# Substitutions in a nanobody against head decoration protein

The site considered here on head decoration protein poses a problem of mixed chemistry: acidic, basic, aromatic and aliphatic side chains share a surface built from helices, strands and loops. A binder must cover nonpolar groups without stranding polar ones away from water or a partner. The binder is a 124-residue nanobody, and each mutant is compared with the baseline, the best design up to that point. All structures and binding effects are computed predictions, not measurements.

Target sequence: MPKQLMTTLGSLELDNLFAGSTADVVVGTVTLKEGKVYKHGTVLGYIDAEHKADIVDSTKSDGTERPYGILADTKDATSGDVIAEIYFTGEFNKAALTFGGTDTAETHQRVLREIGIFLSTNQKA

Starting nanobody: QVQLVESGGGLVQAGDSLTLSCAASGRTSIIGAMGWFRQHPGKEREFVASILSPPEGTYYADSVKGRFTISRDDVKNMVYLQMNSLKPEDTAVYYCAASYSRLQMKSPSDANYWGQGTQVTVSS

Backbone model:
């Protein structure tokens, strides 16, 4: 039985998070701050004082006003901090992303592009 | 709110090796790329090498490719430039630079933060 290829695909789920791409996808990890369920595709900022991530929100001043990465898998952190995989780079479907507060893709897309995260609209062919 | 401090410069002979270090402090989570530029007397700063964080891409000016190696220690917030086979033409002030972009730093205008510089002198 070949070990496999299928385990590689299982993490991408079927909701069109990726927009396809010429950009490489780099994965890392982060500690998600306790207090909520984080949906995959959440754009995360980094709380400098705590060394933890939370949903990006342009109204903040703790570091989460600026995007850090995109959450790879849904994680339930309601009962404590959770370590999670994040994407640091890649090309993503803007409609599949979740932002904090009243933020939108337009709020963050310039900074996301600067850090190697490119947003596009999923186009139906 | 990032501070960069270079060290490791000095006087060496042509053909020698030298390692430069750059310590980053402050709000280092916003750094997407770090690198080295150098400035010859009377000239503008020129690109030497850069490293992305993350991802772990490395880039070099043609004049140093194969001789210089940039590396990073994320735990210590350190970037190193290993300089081998040094030539008199490598004599310059070397500056550590950081950008909050994760794209390649190619010119001085891409840098958001600079160190104070460290002198490297290569005698013939």
């Amino acid at each position: 039985m070949p070990k496999q290829l299928m385990t590689t695909l299982g993490s991408l789920e079927l909701d069109n998070l990726f927009a396809g791409s010429t950009a490489d996808v780099v994965v890392g990890t982060v500690t998600l701050k306790e207090g909520k369920v984080y949906k995959h595709g959440t754009v995360l900022g980094y709380i400098d004082a705590e060394h933890k991530a939370d949903i990006v929100d342009s109204t903040k001043s703790d570091g989460t006003e600026r995007p850090y990465g995109i959450l790879a898998d849904t994680k339930d952190a309601t009962s404590g901090d959770v370590i999670a995989e994040i994407y640091f780079t890649g090309e993503f479907n803007k409609a599949a992303l979740t932002f904090g507060g009243t933020d939108t893709a337009e709020t963050h897309q310039r900074v996301l592009r600067e850090i190697g995260i490119f947003l596009s609209t999923n186009q139906k062919a | 709110q990032v501070q960069l401090v270079e060290s490791g410069g000095g006087l060496v002979q042509a053909g020698d090796s030298l390692t430069l270090s750059c310590a980053a402090s402050g709000r280092t989570s916003i750094i997407g790329a770090m690198g080295w530029f150098r400035q010859h007397p009377g000239k503008e700063r020129e690109f030497v090498a850069s490293i992305l964080s993350p991802p772990e891409g490395t880039y070099y000016a043609d004049s140093v490719k194969g001789r210089f190696t940039i590396s990073r220690d994320d735990v210590k917030n350190m970037v190193y430039l290993q300089m081998n086979s040094l030539k008199p033409e490598d004599t310059a002030v070397y500056y550590c630079a950081a950008s909050y972009s994760r794209l390649q730093m190619k010119s001085p205008s891409d840098a958001n933060y600079w160190g104070q510089g460290t002198q490297v002198t290569v005698s013939s």

Residues are numbered sequentially along each chain, not by an antibody convention. All substitutions are in the binder.

(1) Where R27K is made in CDR1, the binder's predicted affinity slips. Lysine keeps the positive charge but offers fewer hydrogen-bond donors than arginine. Neither the starting design nor the mutant is placed reliably on the target, so contacts cannot explain the difference. R27 stays.

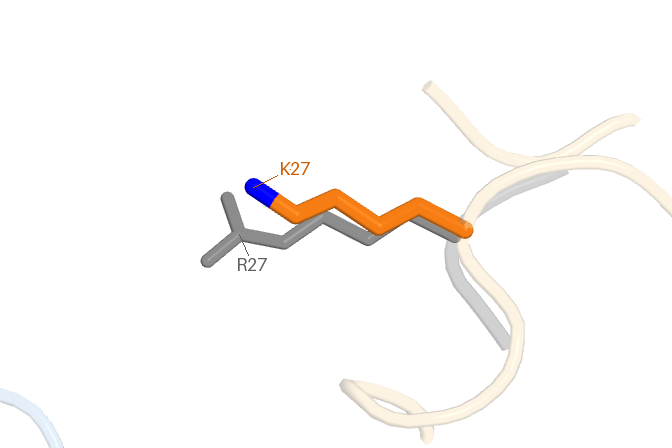
R27K is shown with the old binder laid onto the new pose, old side chain gray and new orange; target residues, blue in close-ups, are too distant to appear here. Throughout, dashed lines are the polar contacts of just the one model drawn; some don't hold up in repeat predictions, and the text doesn't count them.

(2) By the model's reckoning, the CDR1 mutant S29N is a weaker binder than the baseline. A small hydroxyl side chain gives way to a longer amide, but the binding geometry is uncertain before and after, leaving the cause open. S29 is retained.

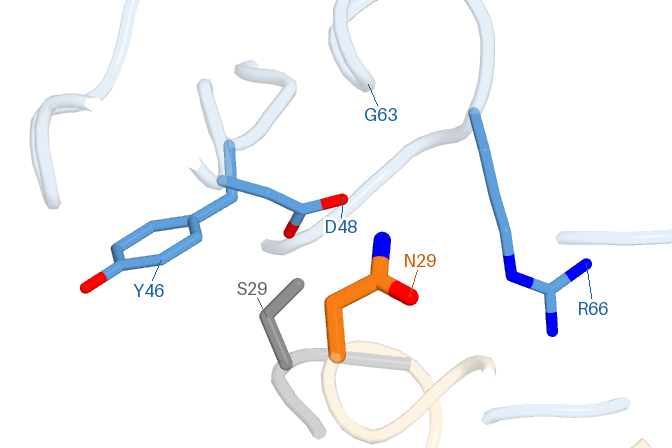
S29N is shown with target residues Y46, D48, G63 and R66.

(3) Provided R102Y is present in CDR3, the binder's hold on the target is expected to loosen. The substitution trades a flexible cation for a neutral aromatic ring. Again neither design has a dependable pose to interpret, and the starting design remains the baseline.

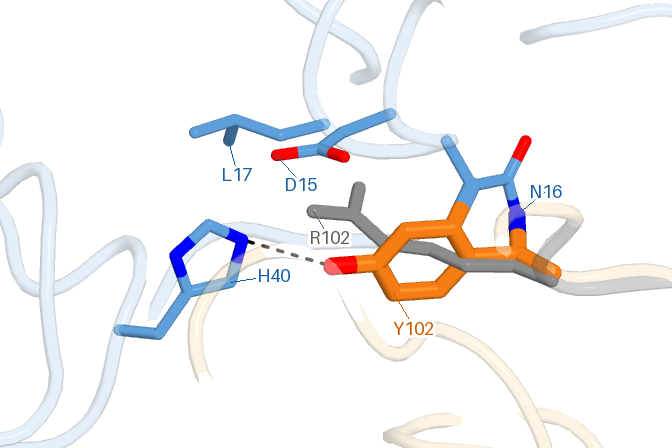
R102Y is shown with target residues D15, N16, L17 and H40, the old binder laid onto the new pose.

(4) With P55V in CDR2, the binder likely ranks far above the baseline. A well-defined complex now emerges, in which V55 rests against target V26. Valine suits this nonpolar neighbour, and removing the proline ring also frees the backbone; either effect may help the loop settle. Elsewhere in this pose, CDR1 meets target Y46, D48 and E65, while CDR3 forms hydrogen bonds to the target backbone. P55V is carried forward as the new baseline.

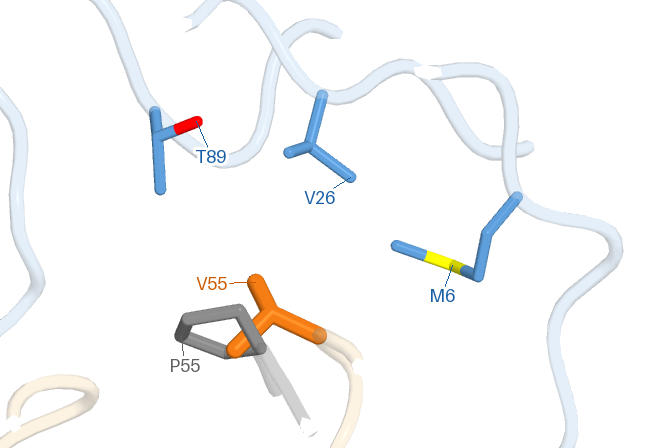
P55V is shown with target residues M6, V26 and T89.

(5) Checked in silico, A33S in CDR1 looks about neutral for binding. Neither alanine nor serine makes a lasting contact with the target. The hydrogen bond from binder S101 to the backbone of target E114 disappears without evident cost, suggesting that this bond is dispensable. The substitution is not adopted.

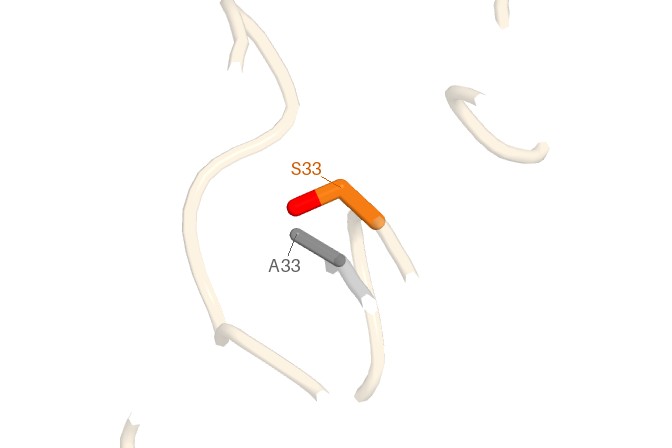
A33S is shown with no target residue near enough to be drawn.

(6) Where S29I is made in CDR1, predicted affinity falls steeply. In the baseline, S29 lies against target Y46 and hydrogen-bonds to target D48; the mutant has no reliable pose. Isoleucine removes the hydroxyl and brings branched, nonpolar bulk beside a carboxylate, and either change could account for the loss. The baseline stands.

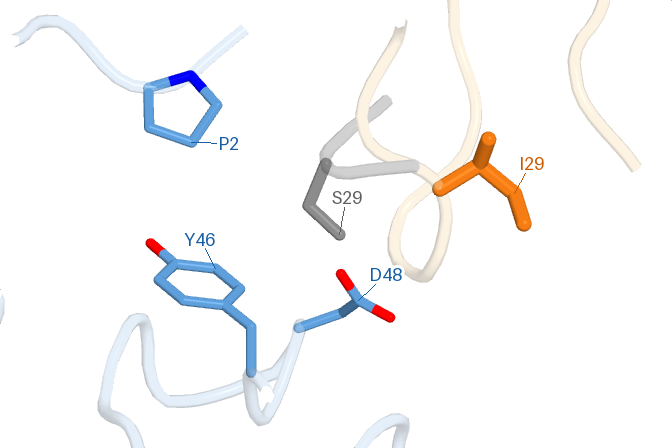
S29I is laid onto the earlier design's pose, with target residues P2, Y46 and D48.

(7) The model rates the CDR3 mutant S101D a far weaker binder than the baseline. S101 hydrogen-bonds to the backbone of target E114, whereas the aspartate mutant cannot be placed with confidence. Since mutant 5 loses that bond harmlessly, the likelier problem is the aspartate itself, a larger, negatively charged group beside an acidic target residue. S101 is kept.

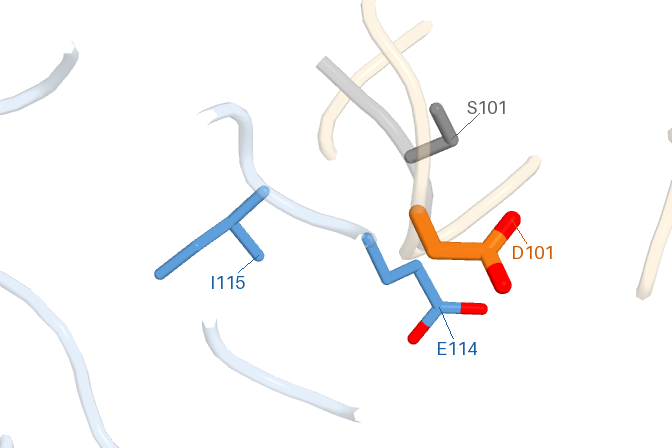
S101D is laid onto the earlier design's pose, with target residues E114 and I115.

(8) Once R27W is present in CDR1, the binder's modelled hold loosens greatly. R27 lies against target D48, forms salt bridges with D48 and E65, and hydrogen-bonds to the backbone of target G63. With tryptophan, no convincing complex remains, presumably because a rigid, neutral indole cannot replace this charged network. R27 stays.

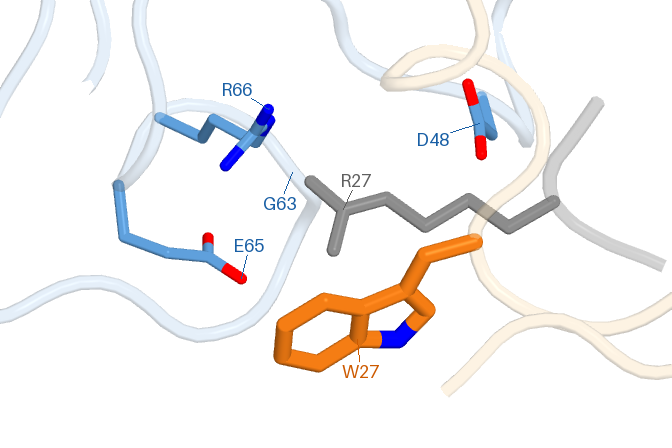
R27W is shown with target residues D48, G63, E65 and R66.

(9) With P54W in CDR2, the binder likely ranks far below the baseline. P54 sits against target F88, and the mutant's placement is uncertain. Tryptophan can in principle pair well with phenylalanine, but here its large ring system may not fit between loop and target. The substitution is discarded.

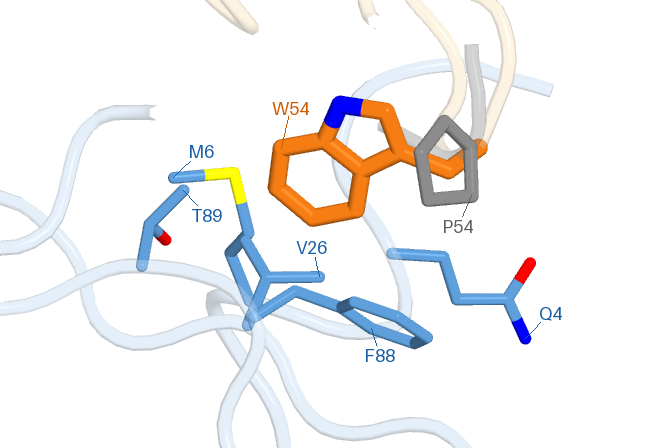
P54W is shown with target residues Q4, M6, V26, F88 and T89.

(10) Assessed computationally, R27L in CDR1 looks like a major downgrade. The baseline's salt bridges to target D48 and E65 and its bond to target G63 give way to an ill-defined complex. Leucine is much smaller than tryptophan yet also fares badly, which points to lost charge and hydrogen bonding more than to excess bulk. The baseline is unchanged.

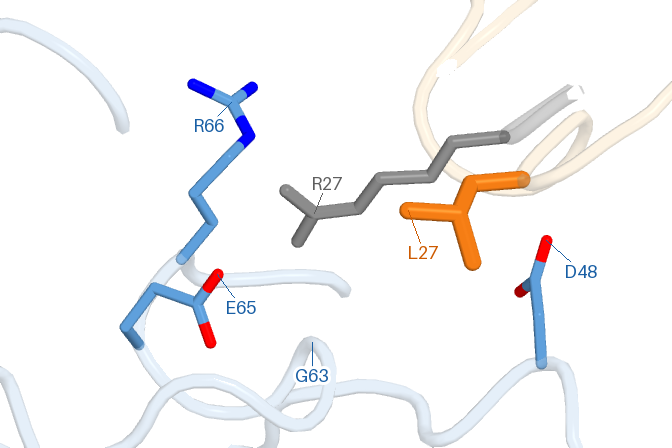
R27L is shown with target residues D48, G63, E65 and R66.

(11) Where R27Y is made in CDR1, computed affinity drops sharply. Tyrosine still leans on target D48, but the salt bridges and the bond to the target G63 backbone are gone. Contact alone thus seems insufficient at this acidic patch. Lysine's poorer showing in mutant 1 hints that arginine's reach and guanidinium group matter beyond charge, although that comparison lacks a reliable pose. R27 is retained.

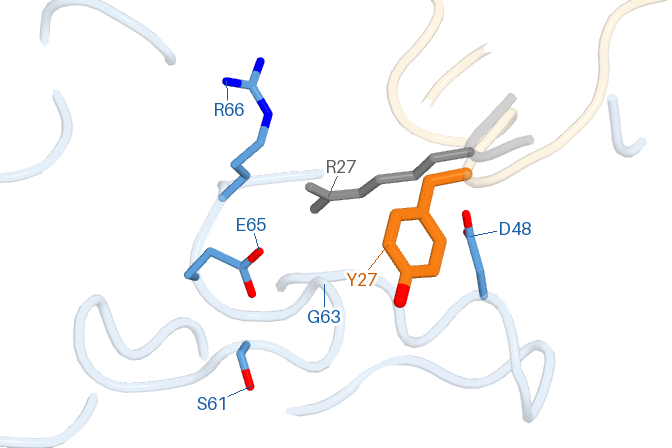
R27Y is shown with target residues D48, S61, G63, E65 and R66.

(12) By the model's estimate, the CDR1 mutant S29L binds far more weakly than the baseline. Serine's contacts with target Y46 and D48 are again replaced by an uncertain pose. Leucine and isoleucine branch differently but share the outcome, and polar asparagine is also disfavored in the starting design. The position therefore appears to need small size, a hydroxyl, or both. S29 stays.

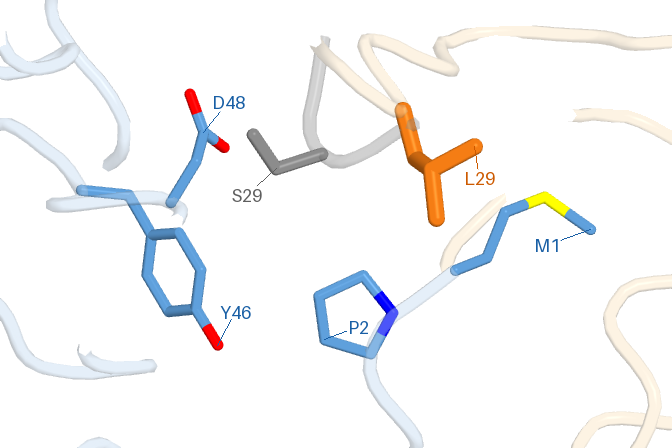
S29L is laid onto the earlier design's pose, with target residues M1, P2, Y46 and D48.

(13) Provided P54G is present in CDR2, the binder's hold is predicted to tighten greatly. Glycine gives up proline's contact with target F88 and makes no persistent contact of its own, but the pose shifts. Binder V55 now meets F88, and binder Y100 and S101 both settle against target I115. Hydrogen bonds to the target backbone are lost, from binder S101 to E114 and from binder R102 to Y68 and F88. A flexible residue without a side chain plausibly permits better nonpolar packing nearby, consistent with the poor result for bulky tryptophan. P55V+P54G becomes the baseline.

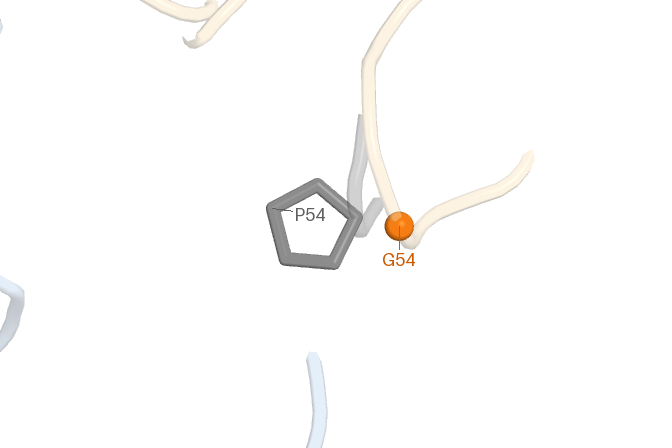
P54G is shown with the old binder laid onto the new pose and no target residue near enough to be drawn.

(14) With L52F in CDR2, the binder likely ranks far beneath the baseline. L52 has no stable contact with the target, yet the phenylalanine mutant lacks a dependable pose. Direct contacts do not explain this, though the larger ring may disturb the shape of the loop. L52 is kept.

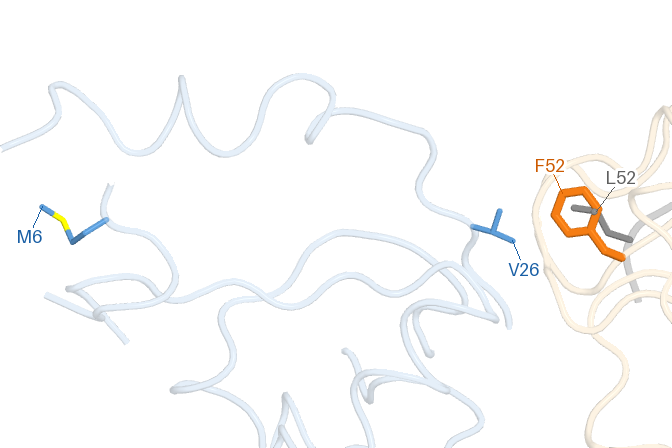
L52F is shown with target residues M6 and V26.

(15) Checked in silico, I30L in CDR1 looks about as good a binder as the baseline. Both isomers lie against target R66, suggesting that this contact tolerates a change in aliphatic branching. The substitution is not carried forward.

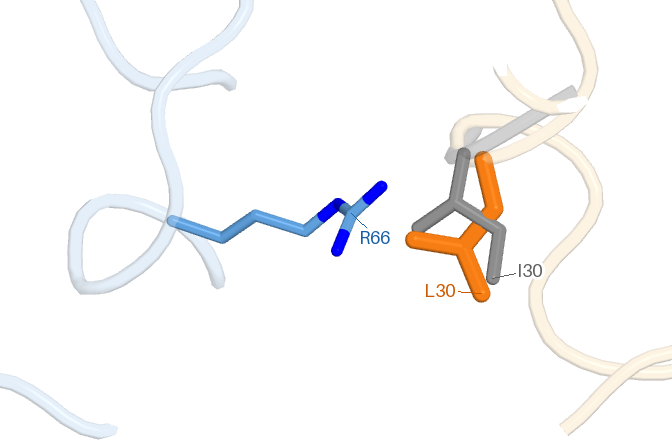
I30L is shown with target residue R66.

The best design overall is P54G+P55V. It is predicted to bind far better than the starting nanobody, and its interface is modelled with confidence.

Final sequence: QVQLVESGGGLVQAGDSLTLSCAASGRTSIIGAMGWFRQHPGKEREFVASILSGVEGTYYADSVKGRFTISRDDVKNMVYLQMNSLKPEDTAVYYCAASYSRLQMKSPSDANYWGQGTQVTVSS

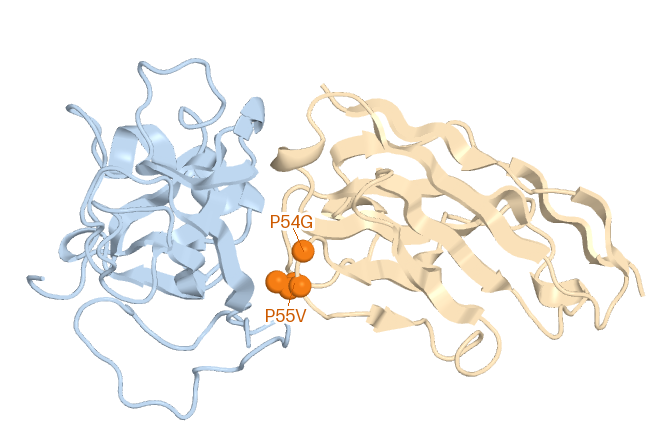
The final complex is shown with the target pale blue, the binder pale orange and the substituted positions of P54G+P55V as orange spheres.

The predictions favor a binder that meets this target's acidic patch with polar groups and its nonpolar residues with close packing. In CDR1, they favor arginine at 27, bridging target D48 and E65 and bonding to the G63 backbone; serine at 29, against target Y46 and D48; and either isoleucine or leucine at 30, against target R66. In CDR2, they favor glycine at 54 followed by valine at 55, which covers target F88.

CDR3 completes the modelled interface. Binder Y100 lies against target E114 and I115, binder S101 touches I115 and bonds to its backbone, binder R102 rests on target V26 and F88, and binder L103 meets target T89. Positions 100 and 103 are not varied, so their preferences remain untested.

The predictions argue against neutral replacements at binder position 27, larger side chains at 29, aspartate at 101, and aromatic bulk at 52 or 54. Lysine at 27 and tyrosine at 102 are also disfavored, though only in the starting design, where no reliable pose shows why.